User: My target is Cu-Zn superoxide dismutase from Caenorhabditis elegans: AQKMSNRAVAVLRGETVTGTIWITQKSENDQAVIEGEIKGLTPGLHGFHVHQYGDSTNGCISAGPHFNPFGKTHGGPKSEIRHVGDLGNVEAGADGVAKIKLTDTLVTLYGPNTVVGRSMVVHAGQDDLGEGVGDKAEESKKTGNAGARAACGVIALAAPQ

My starting design is a 77-residue minibinder: QKTLEEYAEEVMATDDEVEKAQAMAYLFKEGKKNPRLKKLFDKYKDSVDPTWYYEDKEILSAMFKKKAKANGVDLDQ

Computed backbone of the complex, before any changes:
């Protein structure tokens, strides 16, 4: 039988923001490696998440909520309490380009909680990582106050190299 | 001509999460300044996960307004 893919790709598309994100994972027991590049962002930090549905029938809206199979509140990638999809922020330089290389313990290409078939989304604003206060506190625990979805793409099996 | 309450009830009776999110985004935004709409928001807030509408509230609210007007709802009451 053919080896199940240990490599996935999302081509992110938005009105002005585009990018390509690769996810590789050597085995079920290894951390996922997430790397790629996103262009057309305003300089600074941008929320970066896996959303539940690989459904682009309404642009990025139909991707639904952050991928949260364990019913937790929103956090950052290093938070003990987080959505599986909570990958924190990516940083765009003055040229509007974010170069991404990170690892994660909860994102996986294997098993019932695979991220394959879901969406990768980059947001217009900064993710506060669940630490928002005052009148931002309630939304912080749900979305991180990262704002509108600037670009998204279905996470799909990548062709072999 | 439908009231907003009648139209919202119709939307919330569907299985369409995006359409429900449009209604909830509108009610969330307008409910901050209109107690009647705050009551309507509170009535339905537990039936739609806010992560469907928090991030794109401006776009979703605008979509709701267009649909409501097309369905004969007077939003300026």
């Amino acid at each position: 039988a053919q080896k199940m893919s240990n490599r996935a790709v999302a081509v992110l598309r938005g009105e002005t923001v585009t990018g390509t994100i690769w996810i590789t994972q050597k085995s079920e027991n290894d951390q996922a490696v997430i790397e790629g590049e996103i262009k057309g962002l305003t300089p600074g930090l941008h929320g970066f998440h896996v959303h539940q549905y690989g459904d682009s029938t309404n642009g990025c809206i139909s991707a639904g909520p952050h991928f949260n199979p364990f019913g937790k509140t929103h956090g950052g990638p290093k938070s003990e309490i987080r959505h599986v999809g909570d990958l924190g922020n990516v940083e765009a330089g003055a040229d509007g380009v974010a170069k991404i290389k990170l690892t994660d313990t909860l994102v996986t290409l294997y098993g019932p909680n695979t991220v394959v078939g879901r969406s990768m989304v980059v947001h217009a604003g900064q993710d506060d990582l669940g630490e928002g206060v005052g009148d931002k506190a309630e939304e912080s625990k749900k979305t991180g106050n990262a704002g509108a979805r600037a670009a998204c793409g279905v996470i799909a099996l990548a062709a072999p190299q | 001509q439908k009231t907003l309450e009648e139209y919202a009830e119709e939307v919330m009776a569907t299985d369409d999460e995006v359409e429900k999110a449009q209604a909830m985004a509108y009610l969330f935004k307008e409910g901050k300044k209109n107690p009647r709409l705050k009551k309507l928001f509170d009535k339905y807030k537990d039936s739609v996960d806010p992560t469907w509408y928090y991030e794109d509230k401006e776009i979703l609210s605008a979509m709701f307004k267009k649909k409501a007007k097309a369905n004969g709802v007077d939003l300026d009451q």

How does it sit?

Expert: All structures and binding outcomes here are computed, not measured. The binder's fourth helix sets P50, T51, W52 and Y54 against a surface including target P65, K142 and T143. In the following loop, binder E55 and D56 form salt bridges with target R149.

User: Can I order W to Y at position 52 with D to Y at 56 without losing binding?

Expert: Binder W52 rests against target Y53, G64 and P65, while D56 engages target I61 and R149. No, predicted binding drops sharply, and no reliable placement emerges. Shrinking the ring, removing the charge, or both may be responsible.

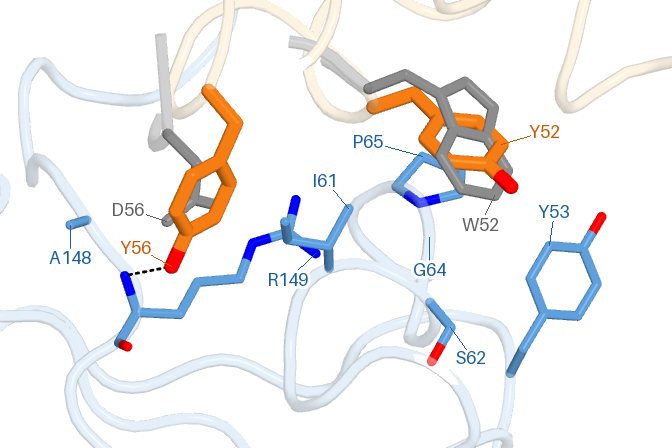
Positions 52 and 56 become Y (old side chains gray, new orange), with target residues including Y53, P65 and R149 in blue. In every panel, a dashed line is a polar contact in that particular model; the text goes by what most predictions agree on, which may be fewer bonds.

User: Predict how T to E at 51, W to F at 52 and E to Q at 55 affect complex formation.

Expert: Besides W52, this alters binder T51, touching target P65, K142, T143 and R149, and binder E55, touching target H66, H123, T143, A148 and R149. Complex formation is predicted to be disfavoured. The binder shifts toward target K78, K101 and T103, suggesting its original anchoring is lost.

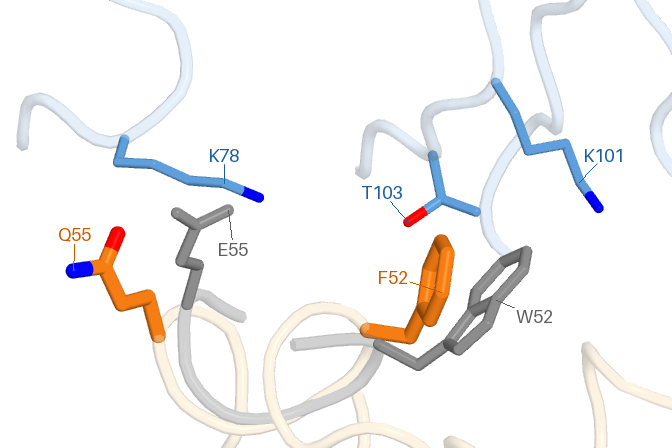
E to Q at 55 and W to F at 52, overlaid, with target K78, K101 and T103.

User: Is T to Q at 51, E to S at 55 and L to F at 60 an upgrade?

Expert: Binder T51 and E55 both engage target R149, and L60 meets target I61. No, it's a large predicted downgrade, with no dependable docking. Serine cannot keep the salt bridge, which may contribute.

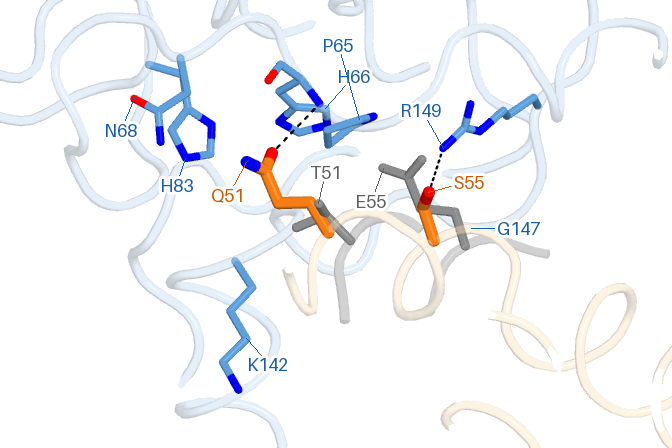
T to Q at 51 and E to S at 55, with target P65, H66 and R149.

User: Can I safely order P to W at 50 with M to V at 63?

Expert: Binder P50 leans on target K142, and M63 grazes target N58 and I61. No, expected binding falls steeply, leaving the placement uncertain. Proline may shape the fourth helix, and valine generally suits helices less than methionine.

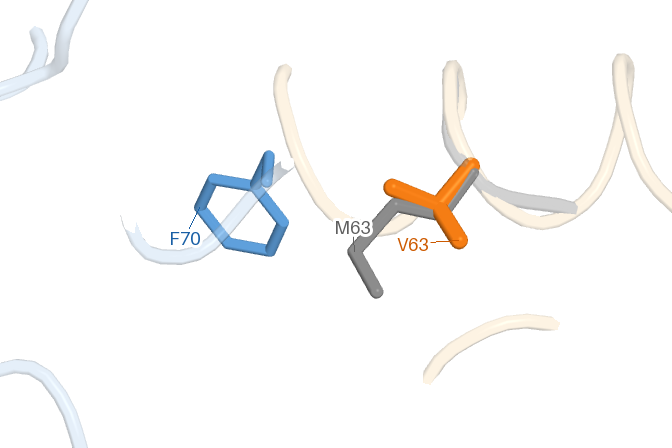
M to V at 63, overlaid, with target F70.

User: Predict the outcome of D to N at 16.

Expert: This binder loop residue has no lasting target contact. Complex formation is predicted to be essentially unaffected. Asparagine also stays clear, so the charge probably matters little, though binder T51 loses touch with target T143.

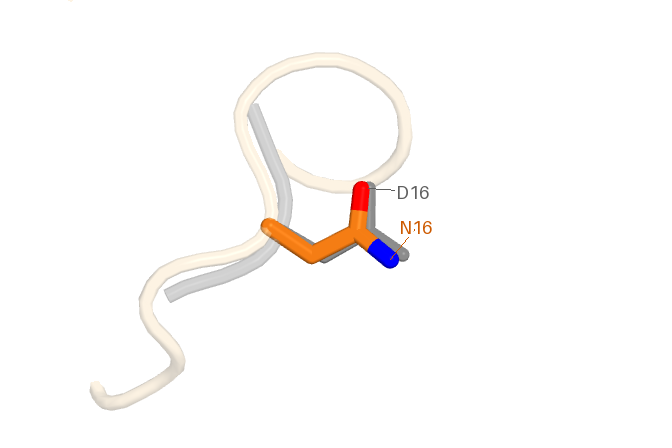
D to N at 16, with no target residue nearby.

User: Does V to Y at 18, K to L at 57 and M to A at 63 upgrade the incumbent?

Expert: The incumbent is still the starting design, where V18 touches target I61 and S62, K57 pairs with target E139, and M63 only brushes the surface. No, it's a predicted downgrade. Y18 hydrogen-bonds to target N58, and binder T51 and W52 gain bonds to the target backbone at H66 and I61. Losing the E139 salt bridge and backbone bonds to target A148 and R149 may outweigh those gains.

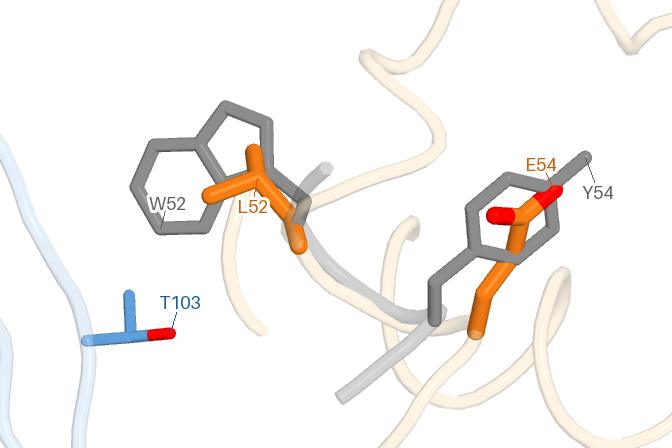
W to L at 52 and Y to E at 54, overlaid, with target T103.

User: That leaves out a mutant that comes just before it: W to L at 52 with Y to E at 54. Can I order that without losing binding?

Expert: Binder W52 covers target Y53, G64 and P65, and Y54 lies against target E139, K142 and T143. No, predicted binding drops. The binder repositions, with L52 grazing target T103 and E54 unengaged. Lost aromatic packing or repulsion from target E139 could explain it.

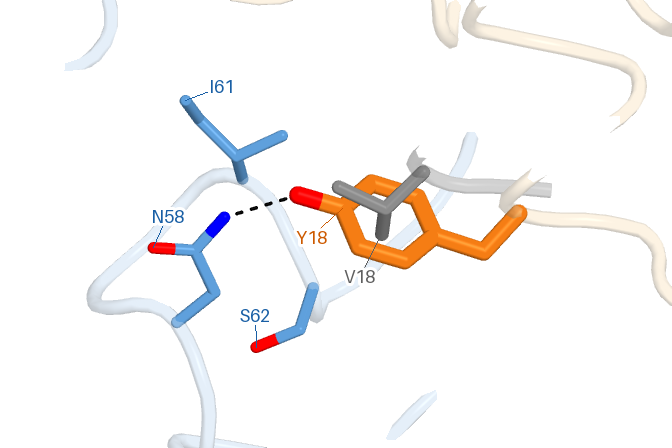
V to Y at 18, with target N58, I61 and S62.

User: Predict the outcome of S to E at 47.

Expert: Binder S47, in the third helix, makes no consistent contact. Complex formation is predicted to be disfavoured. E47 is also unengaged. Bonds to the target backbone at H66 and I61 appear, while binder V18 loses its packing and T51 its bond to target R149. The contacts don't explain how glutamate causes this.

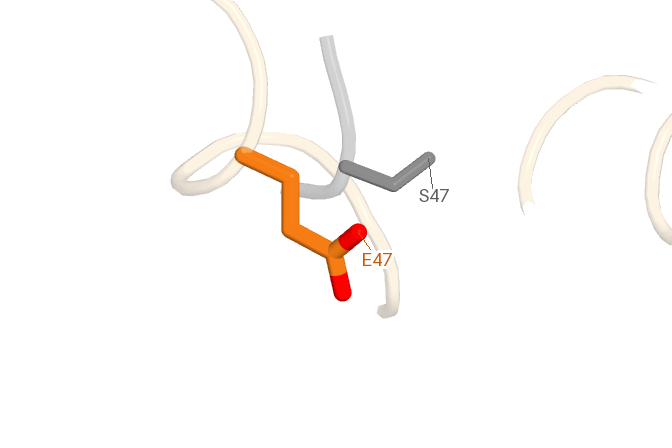
S to E at 47, with no target residue nearby.

User: Is T to S at 51 with Y to L at 54 an upgrade?

Expert: Both binder residues touch target K142 and T143, with T51 also reaching target P65 and R149, and Y54 target E139. Yes, it's a predicted upgrade and becomes the incumbent. L54 keeps tyrosine's partners, suggesting an aliphatic side chain suffices. Binder S51 and W52 bond to the target backbone at H66 and I61, while V18 loses its packing. Weaker-predicted mutants share those bonds, so they cannot be the whole explanation.

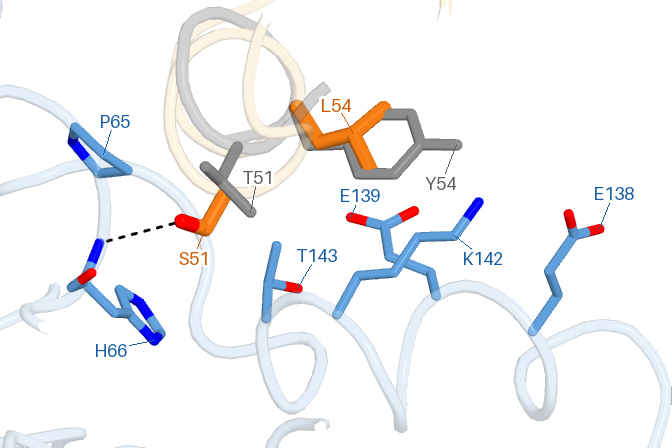
T to S at 51 and Y to L at 54, with target H66, E139, K142 and T143.

User: Can I safely order D to E at 56?

Expert: Binder D56 forms a salt bridge with target R149. Yes, binding is expected to hold steady, and the incumbent stays. E56 instead touches target A148 and bonds to R149's backbone, perhaps offsetting the lost bridge.

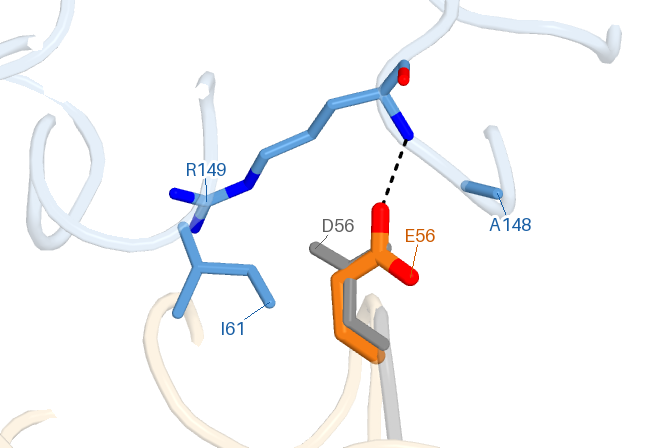
D to E at 56, with target I61, A148 and R149.

User: Predict the outcome of V to Q at 18.

Expert: Binder V18, in the second helix, now just skims target N58. Complex formation is predicted to be slightly favoured, making this the incumbent. Q18 reaches target S62 and binder I59 meets target I61, although the salt bridge to target E139 goes. A longer polar side chain may suit this polar patch.

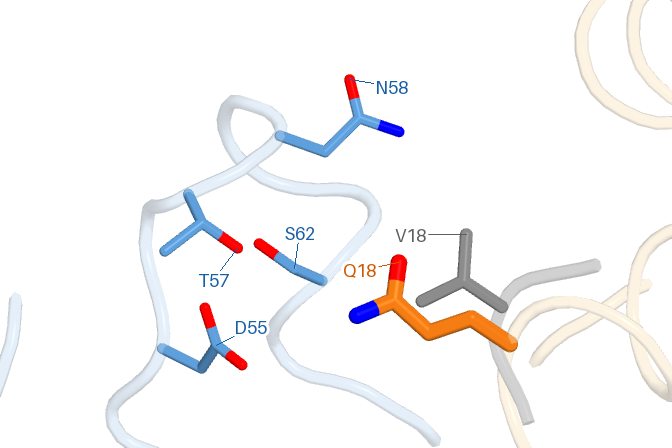
V to Q at 18, with target N58 and S62.

User: Is W to Y at 52 with L to Y at 54 an upgrade?

Expert: Binder W52 contacts target Y53, I61, G64 and P65, and L54 contacts target E139, K142 and T143. No, it's a large predicted downgrade. Y54 keeps leucine's partners, but Y52 loses target Y53 and the I61 bond. That suggests the missing indole matters, though neither substitution is isolated.

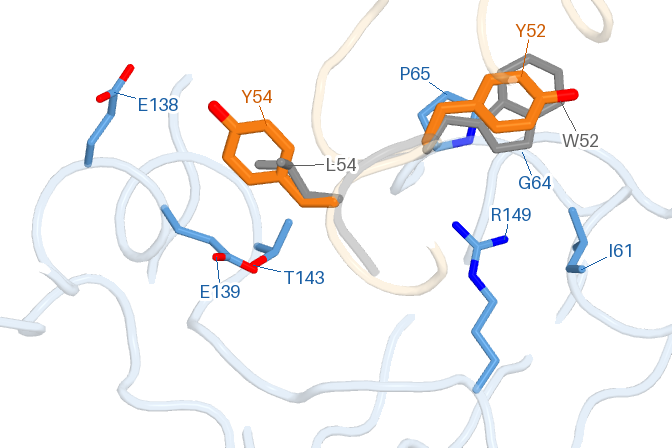
W to Y at 52 and L to Y at 54, with target I61, P65, E139 and R149.

User: Can I safely add D to N at 16 to this incumbent?

Expert: Binder D16 remains outside the interface. Yes, predicted binding holds steady, probably because N16 engages nothing either. The incumbent keeps aspartate.

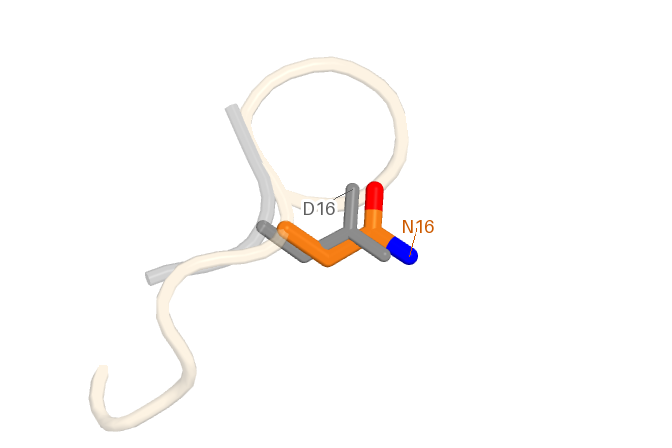
D to N at 16, with no target residue in range.

User: Predict the outcome of Q to S at 18, D to S at 49 and W to T at 52.

Expert: Binder Q18 touches target S62, while D49 and W52 share target P65. Complex formation is predicted to be strongly disfavoured, with no credible bound arrangement. Three smaller side chains probably remove too much packing.

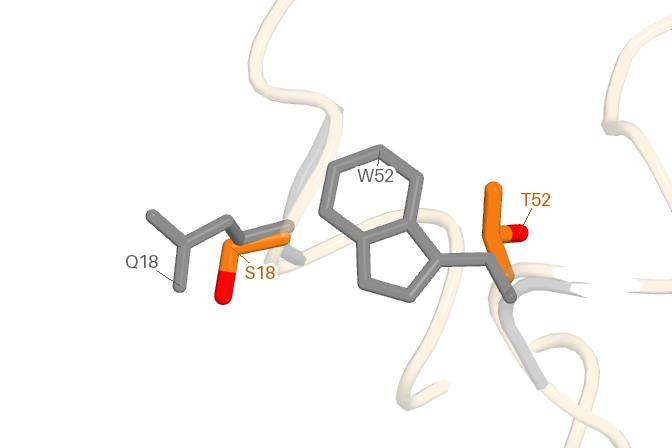
W to T at 52 and Q to S at 18, overlaid, with no target residue nearby.

User: Is Q to M at 22, A to E at 70 and D to N at 76 an upgrade?

Expert: None of these binder residues holds a target contact. Yes, it's a predicted upgrade and the new incumbent. M22 brushes target N58, while E70 and N76 stay clear. Binder Q18 gains a hydrogen bond to target N58, and E55 regains its backbone bond to target A148. The benefit may be indirect, and no single substitution can claim it.

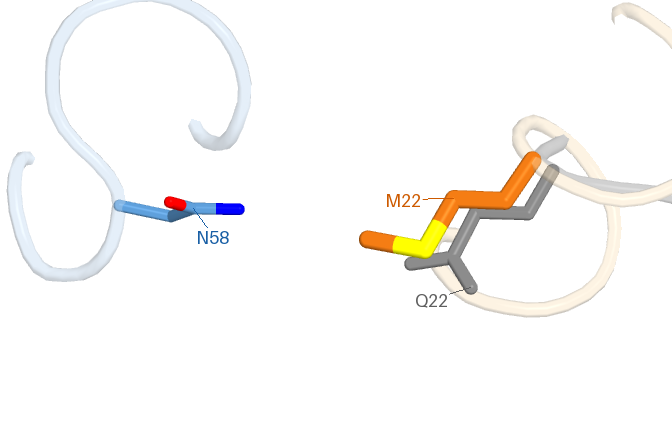
Q to M at 22, with target N58.

User: Which design is best overall?

Expert: This last mutant, predicted to bind far better than the start: QKTLEEYAEEVMATDDEQEKAMAMAYLFKEGKKNPRLKKLFDKYKDSVDPSWYLEDKEILSAMFKKKAKENGVDLNQ

It carries Q18, M22, S51, L54, E70 and N76.

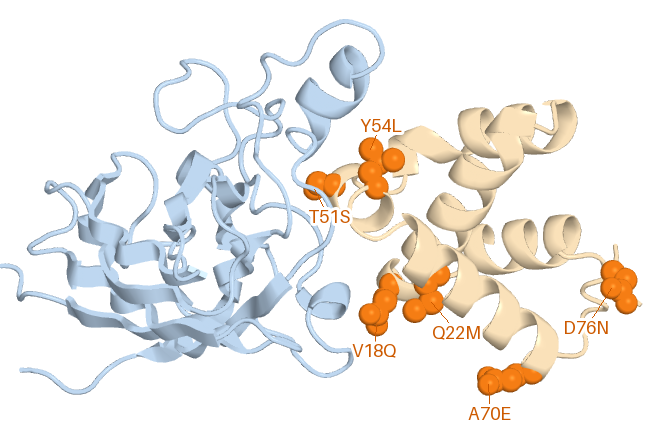
The final complex, target pale blue and binder pale orange, with substituted side chains as orange spheres.

User: What does this target want from a binder?

Expert: The predictions favour tryptophan at 52 against target Y53, G64 and P65, flanked by proline at 50, a small hydroxyl side chain at 51 and leucine at 54. They also favour acids at 55 and 56 beside target R149, hydrophobic residues at 60 and 63 against target I61, and, slightly, glutamine at 18. They argue against glutamate at 47, replacing W52, enlarging 50 or 51, and neutralising 55 or 56, although only the first of those is tested alone.